# Mutating a nanobody against an acyl carrier protein

Target, an acyl carrier protein from unclassified Candidatus Omnitrophota (possibly one domain): MAAIKTENLEKELRSLIAEIIEVEEEKITLDASFVEDLGMDSMMALEILAAIEKKYKLRVPEEHLTKITNLKQVLNTTKEFLGKK

Starting nanobody: QVQLVESGGGSVQAGGSLRLSCAASGKLSYIETYGWFRQAPGKEREGVAALRASSGGTYYADSVKGRFTVSLDNAKNTVYLQMNSLKPEDTALYYCAALGFGKDSSGEDYLKFYWGQGTQVTVSA

This is the structural model for those sequences.
């Protein structure tokens, strides 16, 4: 079983999110608001969720779905549930 | 709040078609996106299709592009998933979802999901 390192995970998530929101990766800082700063809508948020769950073969519990709002929150949420496979 | 009730599931042979419905009720004015997810036994949940409520823009997972179509009847507040050319791999419990953003007490955005109970689709070879 391959382990995903934090540095690789952050880079992978930034690239995935940049593709879906259609912004340059450099604009996706840890604290940049996807909605207010980057123009994400809820369909893009759904796409990001679906892509993350598919890519990492995990399920984000409902109480954590609210956290698809900046890269830091997505990264922390993904790390939390990656170890529970 | 928002309630979602799915219907239209059933059993069909490979190559067949089914149309799922999701009747939405409650406070729908802040819902921005409707979506369909599915989960097969022993597998992770998969996003299938989504539709922007205001513009009609759509998203489809690669595994269903060209075979599935999502649509919305605003008069009935009902979201549909037309499933054509069904394969055994499409067998799953299908969930309707409705999504919008809210603000928490700190002023930060949060994503609110509403889910239905699911409707079973079974595709036999």
């Amino acid at each position: 079983m391959a382990a995903i390192k934090t540095e690789n995970l952050e880079k992978e998530l930034r690239s995935l999110i940049a593709e879906i929101i259609e912004v340059e990766e450099e604009k996706i800082t840890l604290d940049a608001s996807f909605v207010e700063d980057l123009g994400m809508d809820s369909m893009m948020a759904l796409e990001i969720l679906a892509a993350i769950e598919k890519k990492y073969k995990l399920r984000v519990p409902e109480e954590h779905l609210t956290k698809i709002t900046n890269l830091k929150q997505v990264l922390n949420t993904t790390k939390e549930f990656l170890g529970k496979k | 709040q928002v309630q979602l009730v799915e219907s239209g599931g059933g059993s069909v042979q490979a190559g067949g078609s089914l149309r799922l419905s999701c009747a939405a009720s409650g406070k729908l004015s802040y819902i921005e996106t409707y979506g369909w997810f599915r989960q097969a036994p022993g597998k992770e949940r998969e996003g299938v299709a989504a539709l922007r409520a205001s513009s009609g823009g759509t998203y489809y997972a690669d595994s269903v592009k060209g075979r599935f179509t999502v649509s919305l009847d605003n008069a009935k507040n009902t979201v549909y998933l037309q499933m054509n050319s069904l394969k055994p791999e499409d067998t799953a419990l299908y969930y309707c979802a409705a999504l919008g953003f809210g603000k928490d007490s700190s002023g930060e955005d949060y994503l609110k999901f509403y889910w239905g109970q699911g409707t079973q689709v079974t595709v036999s070879a």

The site covered the target's largely helical stretch from V35 to K54, including loop residues M40 and D41, and a second patch from R59 to I68. All structures and binding outcomes here were computed, not measured.

Numbering is sequential along each chain rather than by an antibody scheme. Residues belong to the binder unless marked as the target's. Each mutant was built from and compared with the reference, the best design up to that point.

## 1. E32L/T33Y

In CDR1, E32 hydrogen-bonded to target S42, and T33 to target S42 and the M43 backbone. The binder bearing E32L/T33Y was predicted to underperform the reference by a wide margin. It could not be placed reliably on the target. Lost hydrogen bonds were a plausible cause, though the mutations' effects could not be separated.

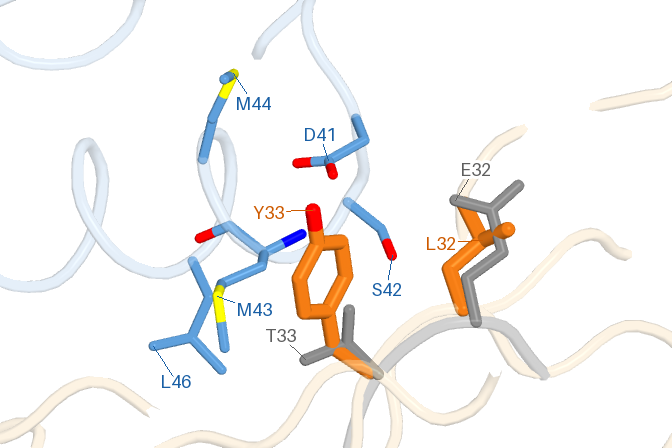
E32L/T33Y laid onto the reference pose near target S42 and M43, with old side chains gray, new ones orange and target residues blue. Only one of the repeated predictions is pictured each time, with dashes for its possible hydrogen bonds; the text counts only contacts that most of the models share.

## 2. D109P

D109 in CDR3 lay against target V35, close to the like charge of target E36. In silico, the D109P variant's affinity improved, and it became the reference. Proline touched both residues, and framework D62 gained a salt bridge to target K54. Removing an acid and stiffening the loop may both have helped, although E108 now sat near target E36.

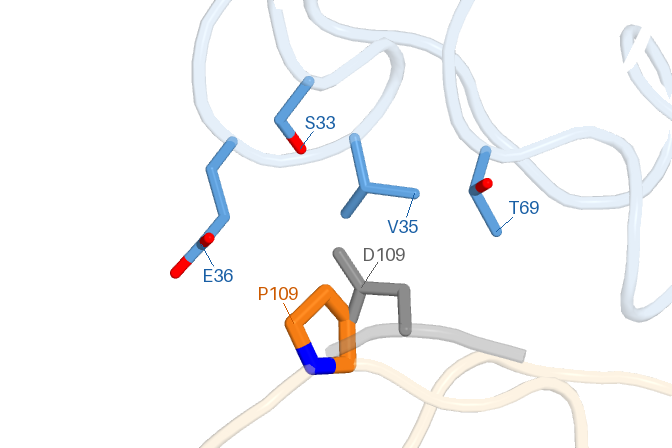
D109P beside target V35 and E36.

## 3. F101L

The CDR3 ring of F101 rested against target V35, M40, D41 and S42. My read on the F101L prediction: probably a large loss in affinity. Leucine only grazed target V35, suggesting that a smaller greasy side chain could not cover the ring's patch.

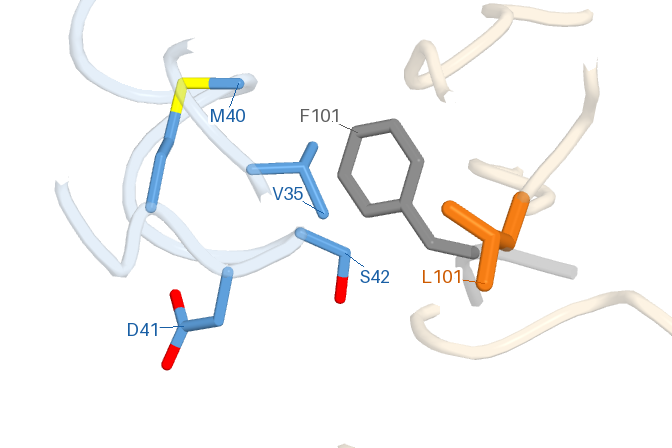
F101L with target V35, M40, D41 and S42.

## 4. T33V

T33 hydrogen-bonded to target S42 and the backbone of target M43, and also lay against that methionine. The binder bearing T33V fell far below the reference in the prediction. No dependable binding mode emerged. Valine has threonine's shape without its hydroxyl, so that group was probably essential.

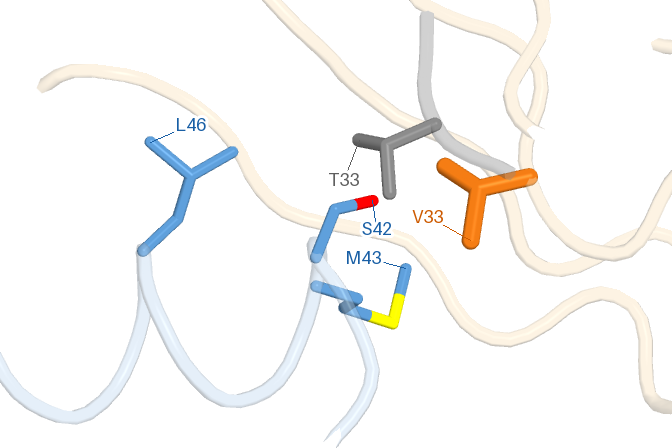
T33V near target S42, M43 and L46.

## 5. R52L

R52 in CDR2 formed a salt bridge with target D41 and leaned on target M43. The R52L variant's computed affinity declined steeply. Its position on the target became uncertain. Leucine offers nonpolar surface but no charge, which pointed to the salt bridge as the likely loss.

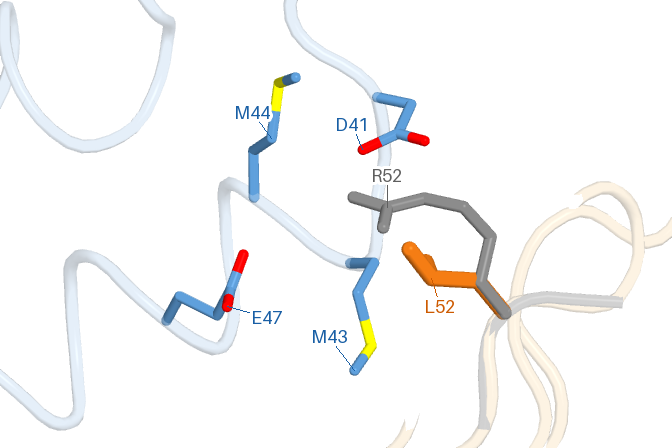
R52L laid onto the reference pose near target D41 and M43.

## 6. E32Q/F113I

E32 hydrogen-bonded to target S42 but sat near acidic target D41, while F113 in CDR3 contacted target E62 and L65. The modelled result for E32Q/F113I was a probable gain in affinity, and the reference took on both mutations.

Q32 kept the hydrogen bonds and settled against target D41 without repulsion. I113 only brushed its partners, and L99 gained a backbone hydrogen bond to target S42. Charge relief was an appealing explanation, but neither mutation was tested alone.

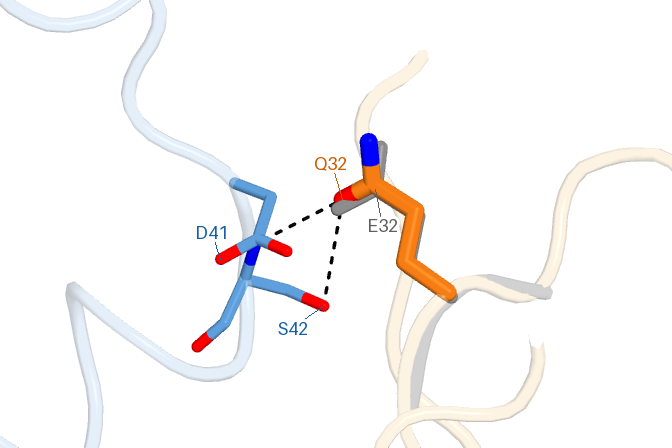
E32Q beside target D41 and S42.

## 7. P109Y/L111V

In CDR3, P109 touched target V35 and E36, and L111 touched target S42 and L65. The binder bearing P109Y/L111V was predicted to underperform the reference. Both new residues kept those partners, but the K103 salt bridge to target E36, the L99 backbone hydrogen bond and the F101 contact with target M40 disappeared. The loop had probably resettled, through either mutation or both.

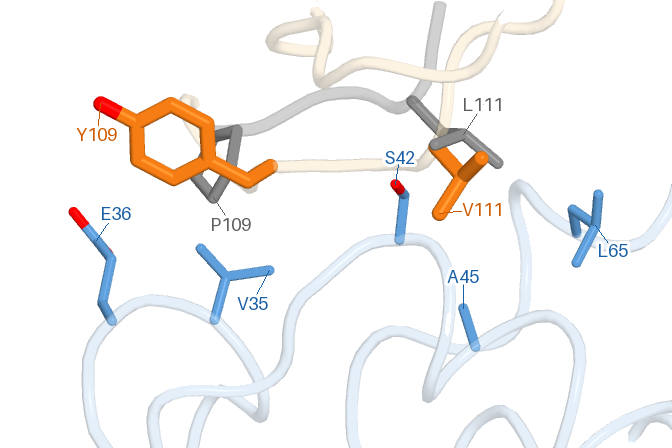
P109Y/L111V with target V35, E36, S42 and L65.

## 8. F101T

F101 still spanned target V35 and M40 through S42. In silico, the F101T variant's affinity dropped far below that of the reference. Threonine reached only target V35, and framework R45 lost a salt bridge to target E62. Like leucine, it seemed too small for the patch.

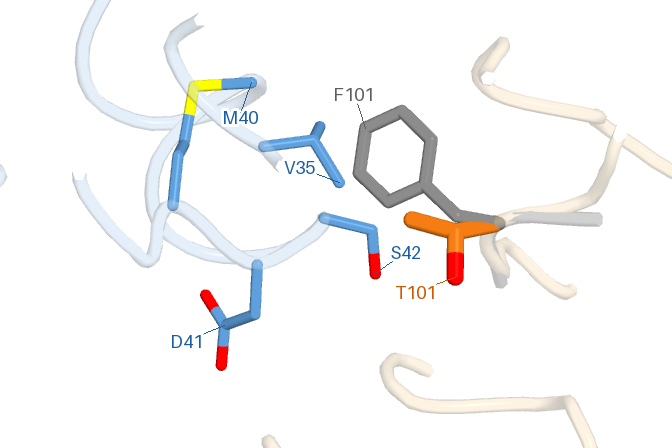
F101T with target V35, M40, D41 and S42.

## 9. F101Q

Glutamine next replaced the same ring, which covered target V35, M40, D41 and S42. My read on the F101Q prediction: probably a severe loss in affinity. The complex had no trustworthy arrangement. A flexible polar chain apparently could not stand in for a broad, flat surface.

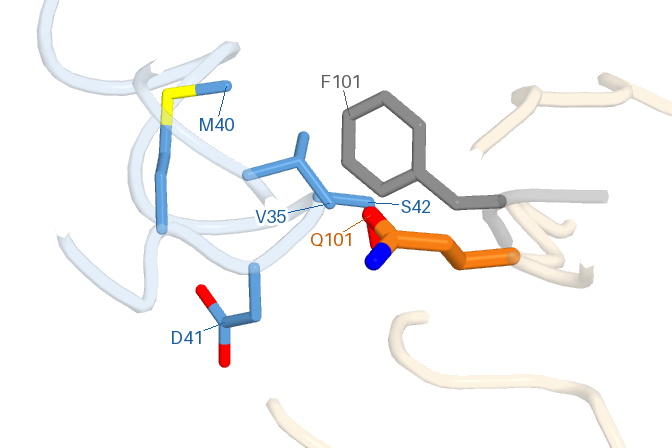
F101Q laid onto the reference pose at target V35, M40, D41 and S42.

## 10. P109E

P109 sat against target V35 and E36. The binder bearing P109E trailed the reference in the prediction. Glutamate touched the same residues, so the contacts did not explain the decline. Renewed negative charge near target E36 or a looser loop would also fit the earlier result with aspartate.

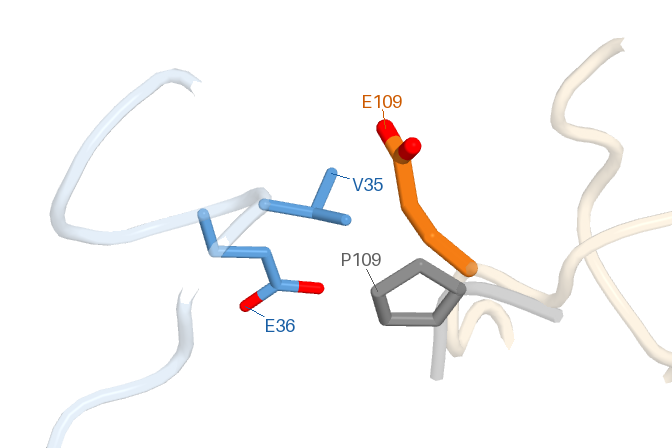
P109E beside target V35 and E36.

## 11. R52G

R52 paired with target D41 and lay along target M43. The R52G variant's computed affinity declined sharply, and its placement was unreliable. Glycine removed both the charge and the nonpolar stem. Since leucine had fared badly too, the position probably needed arginine's charge and reach.

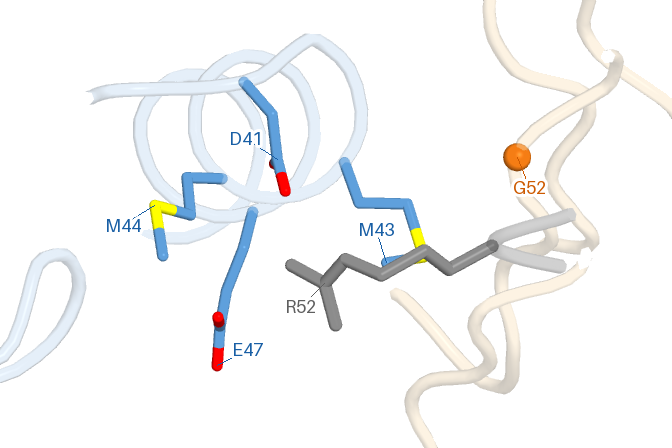
R52G near target D41 and M43.

## 12. T33Y

T33, hydrogen-bonded to target S42 and the M43 backbone, was this time changed to tyrosine on its own. The modelled result for T33Y was a probable large loss in affinity.

Tyrosine hydrogen-bonded to target D41 instead, and the binder shifted, costing Q32 its packing against target D41 and S42. Together with T33V, this suggested that the hydroxyl had to sit on a short side chain.

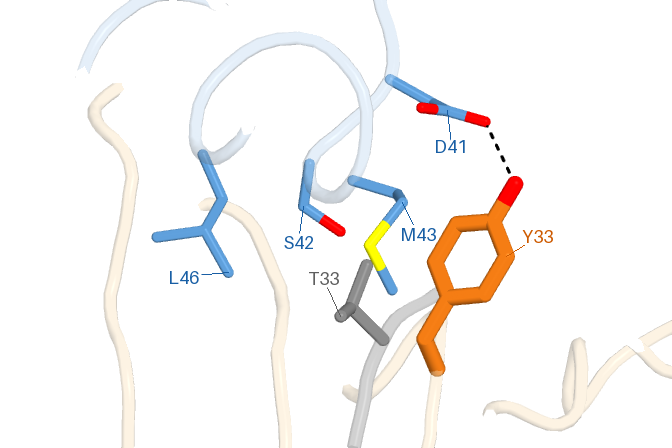
T33Y with target D41, S42 and M43.

## 13. L111V

L111 lay between target S42 and L65. The binder bearing L111V alone was predicted to underperform the reference. Valine kept both contacts, but the K103 salt bridge to target E36 vanished, as in mutant 7. The shorter side chain may have repositioned CDR3. It could also have accounted for that earlier decline, leaving the effect of P109Y unresolved.

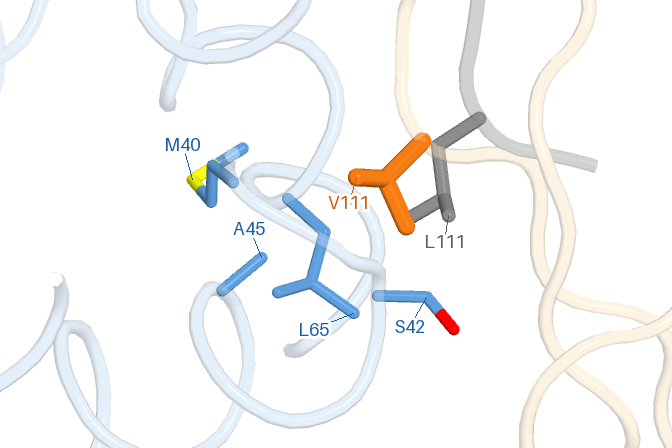
L111V with target S42, A45 and L65.

## 14. L111F

The same leucine, touching target S42 and L65, became phenylalanine. In silico, the L111F variant's affinity fell far below that of the reference. The new ring left target L65 for target V35, M40, D41 and S42. F101 lost target M40 and D41, and the L99 backbone hydrogen bond broke. The two rings appeared to compete for one patch.

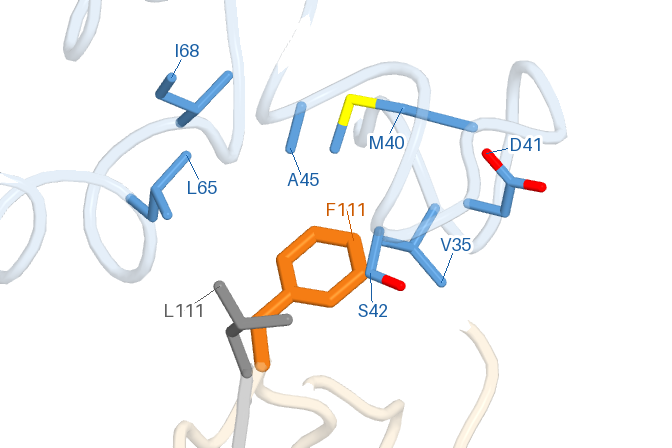
L111F with target V35, M40, D41, S42 and L65.

## 15. F101Y

F101 lay across target V35, M40, D41 and S42. My read on the F101Y prediction: probably a gain in affinity, making this the new reference.

Tyrosine kept the whole patch, while L111 lost contact with target S42 and framework K65 approached the like charge of target K54. Keeping the ring probably preserved the fit. The hydroxyl might suit the polar surroundings, but no new hydrogen bond appeared to explain the gain.

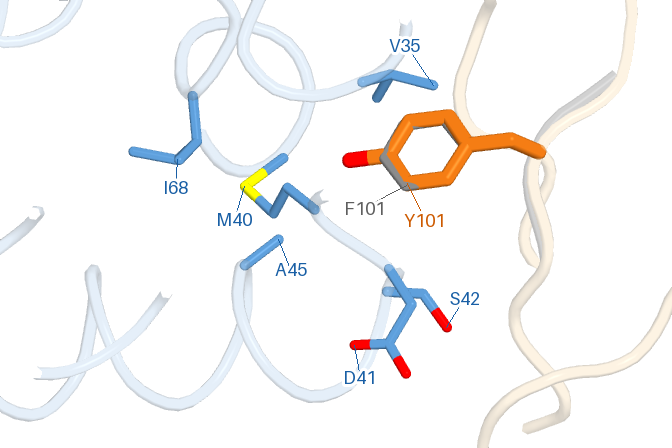
F101Y with target V35, M40, D41 and S42.

## 16. L111G

L111 now rested on target L65 alone. The binder bearing L111G was predicted to underperform the reference badly. Glycine lost that contact and only skimmed target T66. With valine and phenylalanine also disfavored, leucine's size and shape seemed to matter.

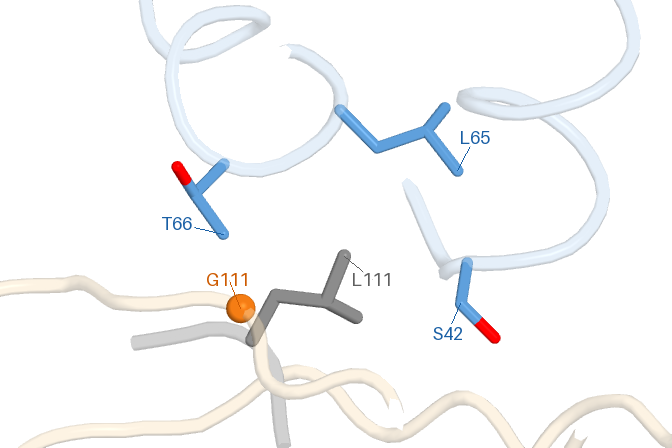
L111G near target S42, L65 and T66.

## 17. L99I

L99 in CDR3 touched target L46 and made a backbone hydrogen bond to target S42. The L99I variant's computed affinity was on par with the reference, which stayed unchanged. Isoleucine traded contact with target L46 for target S42, and Y101 lost target M40. The hydrogen bond, which needs no particular side chain, survived and perhaps explained the tolerance.

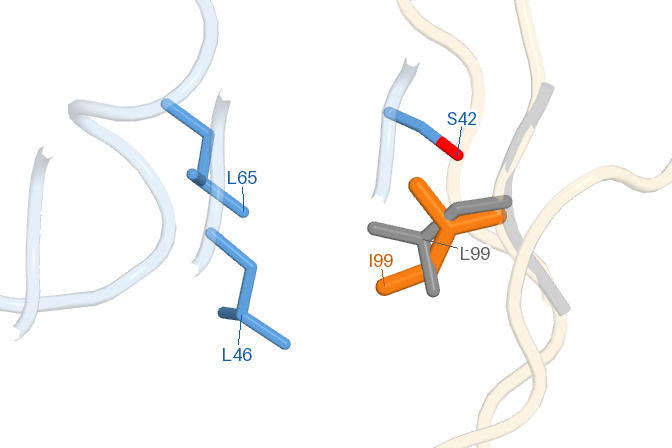
L99I with target S42, L46 and L65.

## What the predictions favor

The best design was mutant 15, carrying E32Q/F101Y/D109P/F113I. Its predicted binding was far better than the starting nanobody's, and its interface was modelled with confidence.

Final sequence: QVQLVESGGGSVQAGGSLRLSCAASGKLSYIQTYGWFRQAPGKEREGVAALRASSGGTYYADSVKGRFTVSLDNAKNTVYLQMNSLKPEDTALYYCAALGYGKDSSGEPYLKIYWGQGTQVTVSA

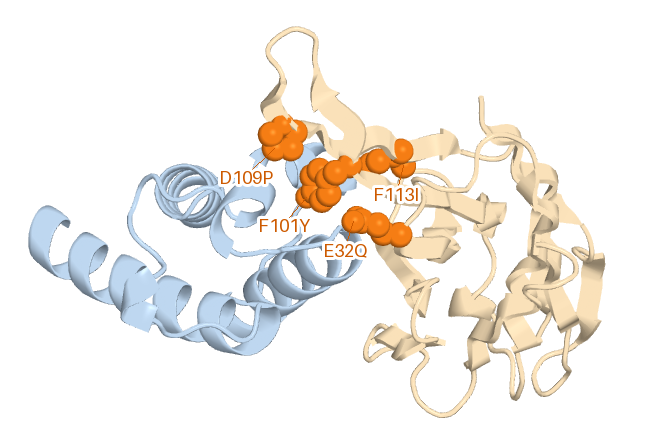
The final complex, with the target pale blue, the binder pale orange and side chains that differ from the start as orange spheres.

The predictions favored a close fit around target M40 through M43. Position 33 needed threonine's small, hydroxyl-bearing side chain at target S42 and M43, and position 52 needed arginine's positive charge at target D41. Position 101 called for an aromatic ring, preferably tyrosine, spanning target V35 and M40 through S42. Neutral, polar glutamine suited position 32, though its benefit was seen only alongside F113I.

Elsewhere in CDR3, proline was preferred at 109 beside target V35 and E36, and leucine at 111 against target L65. Position 99 accepted leucine or isoleucine. Salt bridges from K103, R45 and D62 to target E36, E62 and K54, respectively, rounded out the interface, although those residues were never mutated.

The changes to avoid were an acid at 109, a non-aromatic residue at 101, a smaller side chain or competing ring at 111, and any that remove the hydrogen bonds of T33 or the charge of R52.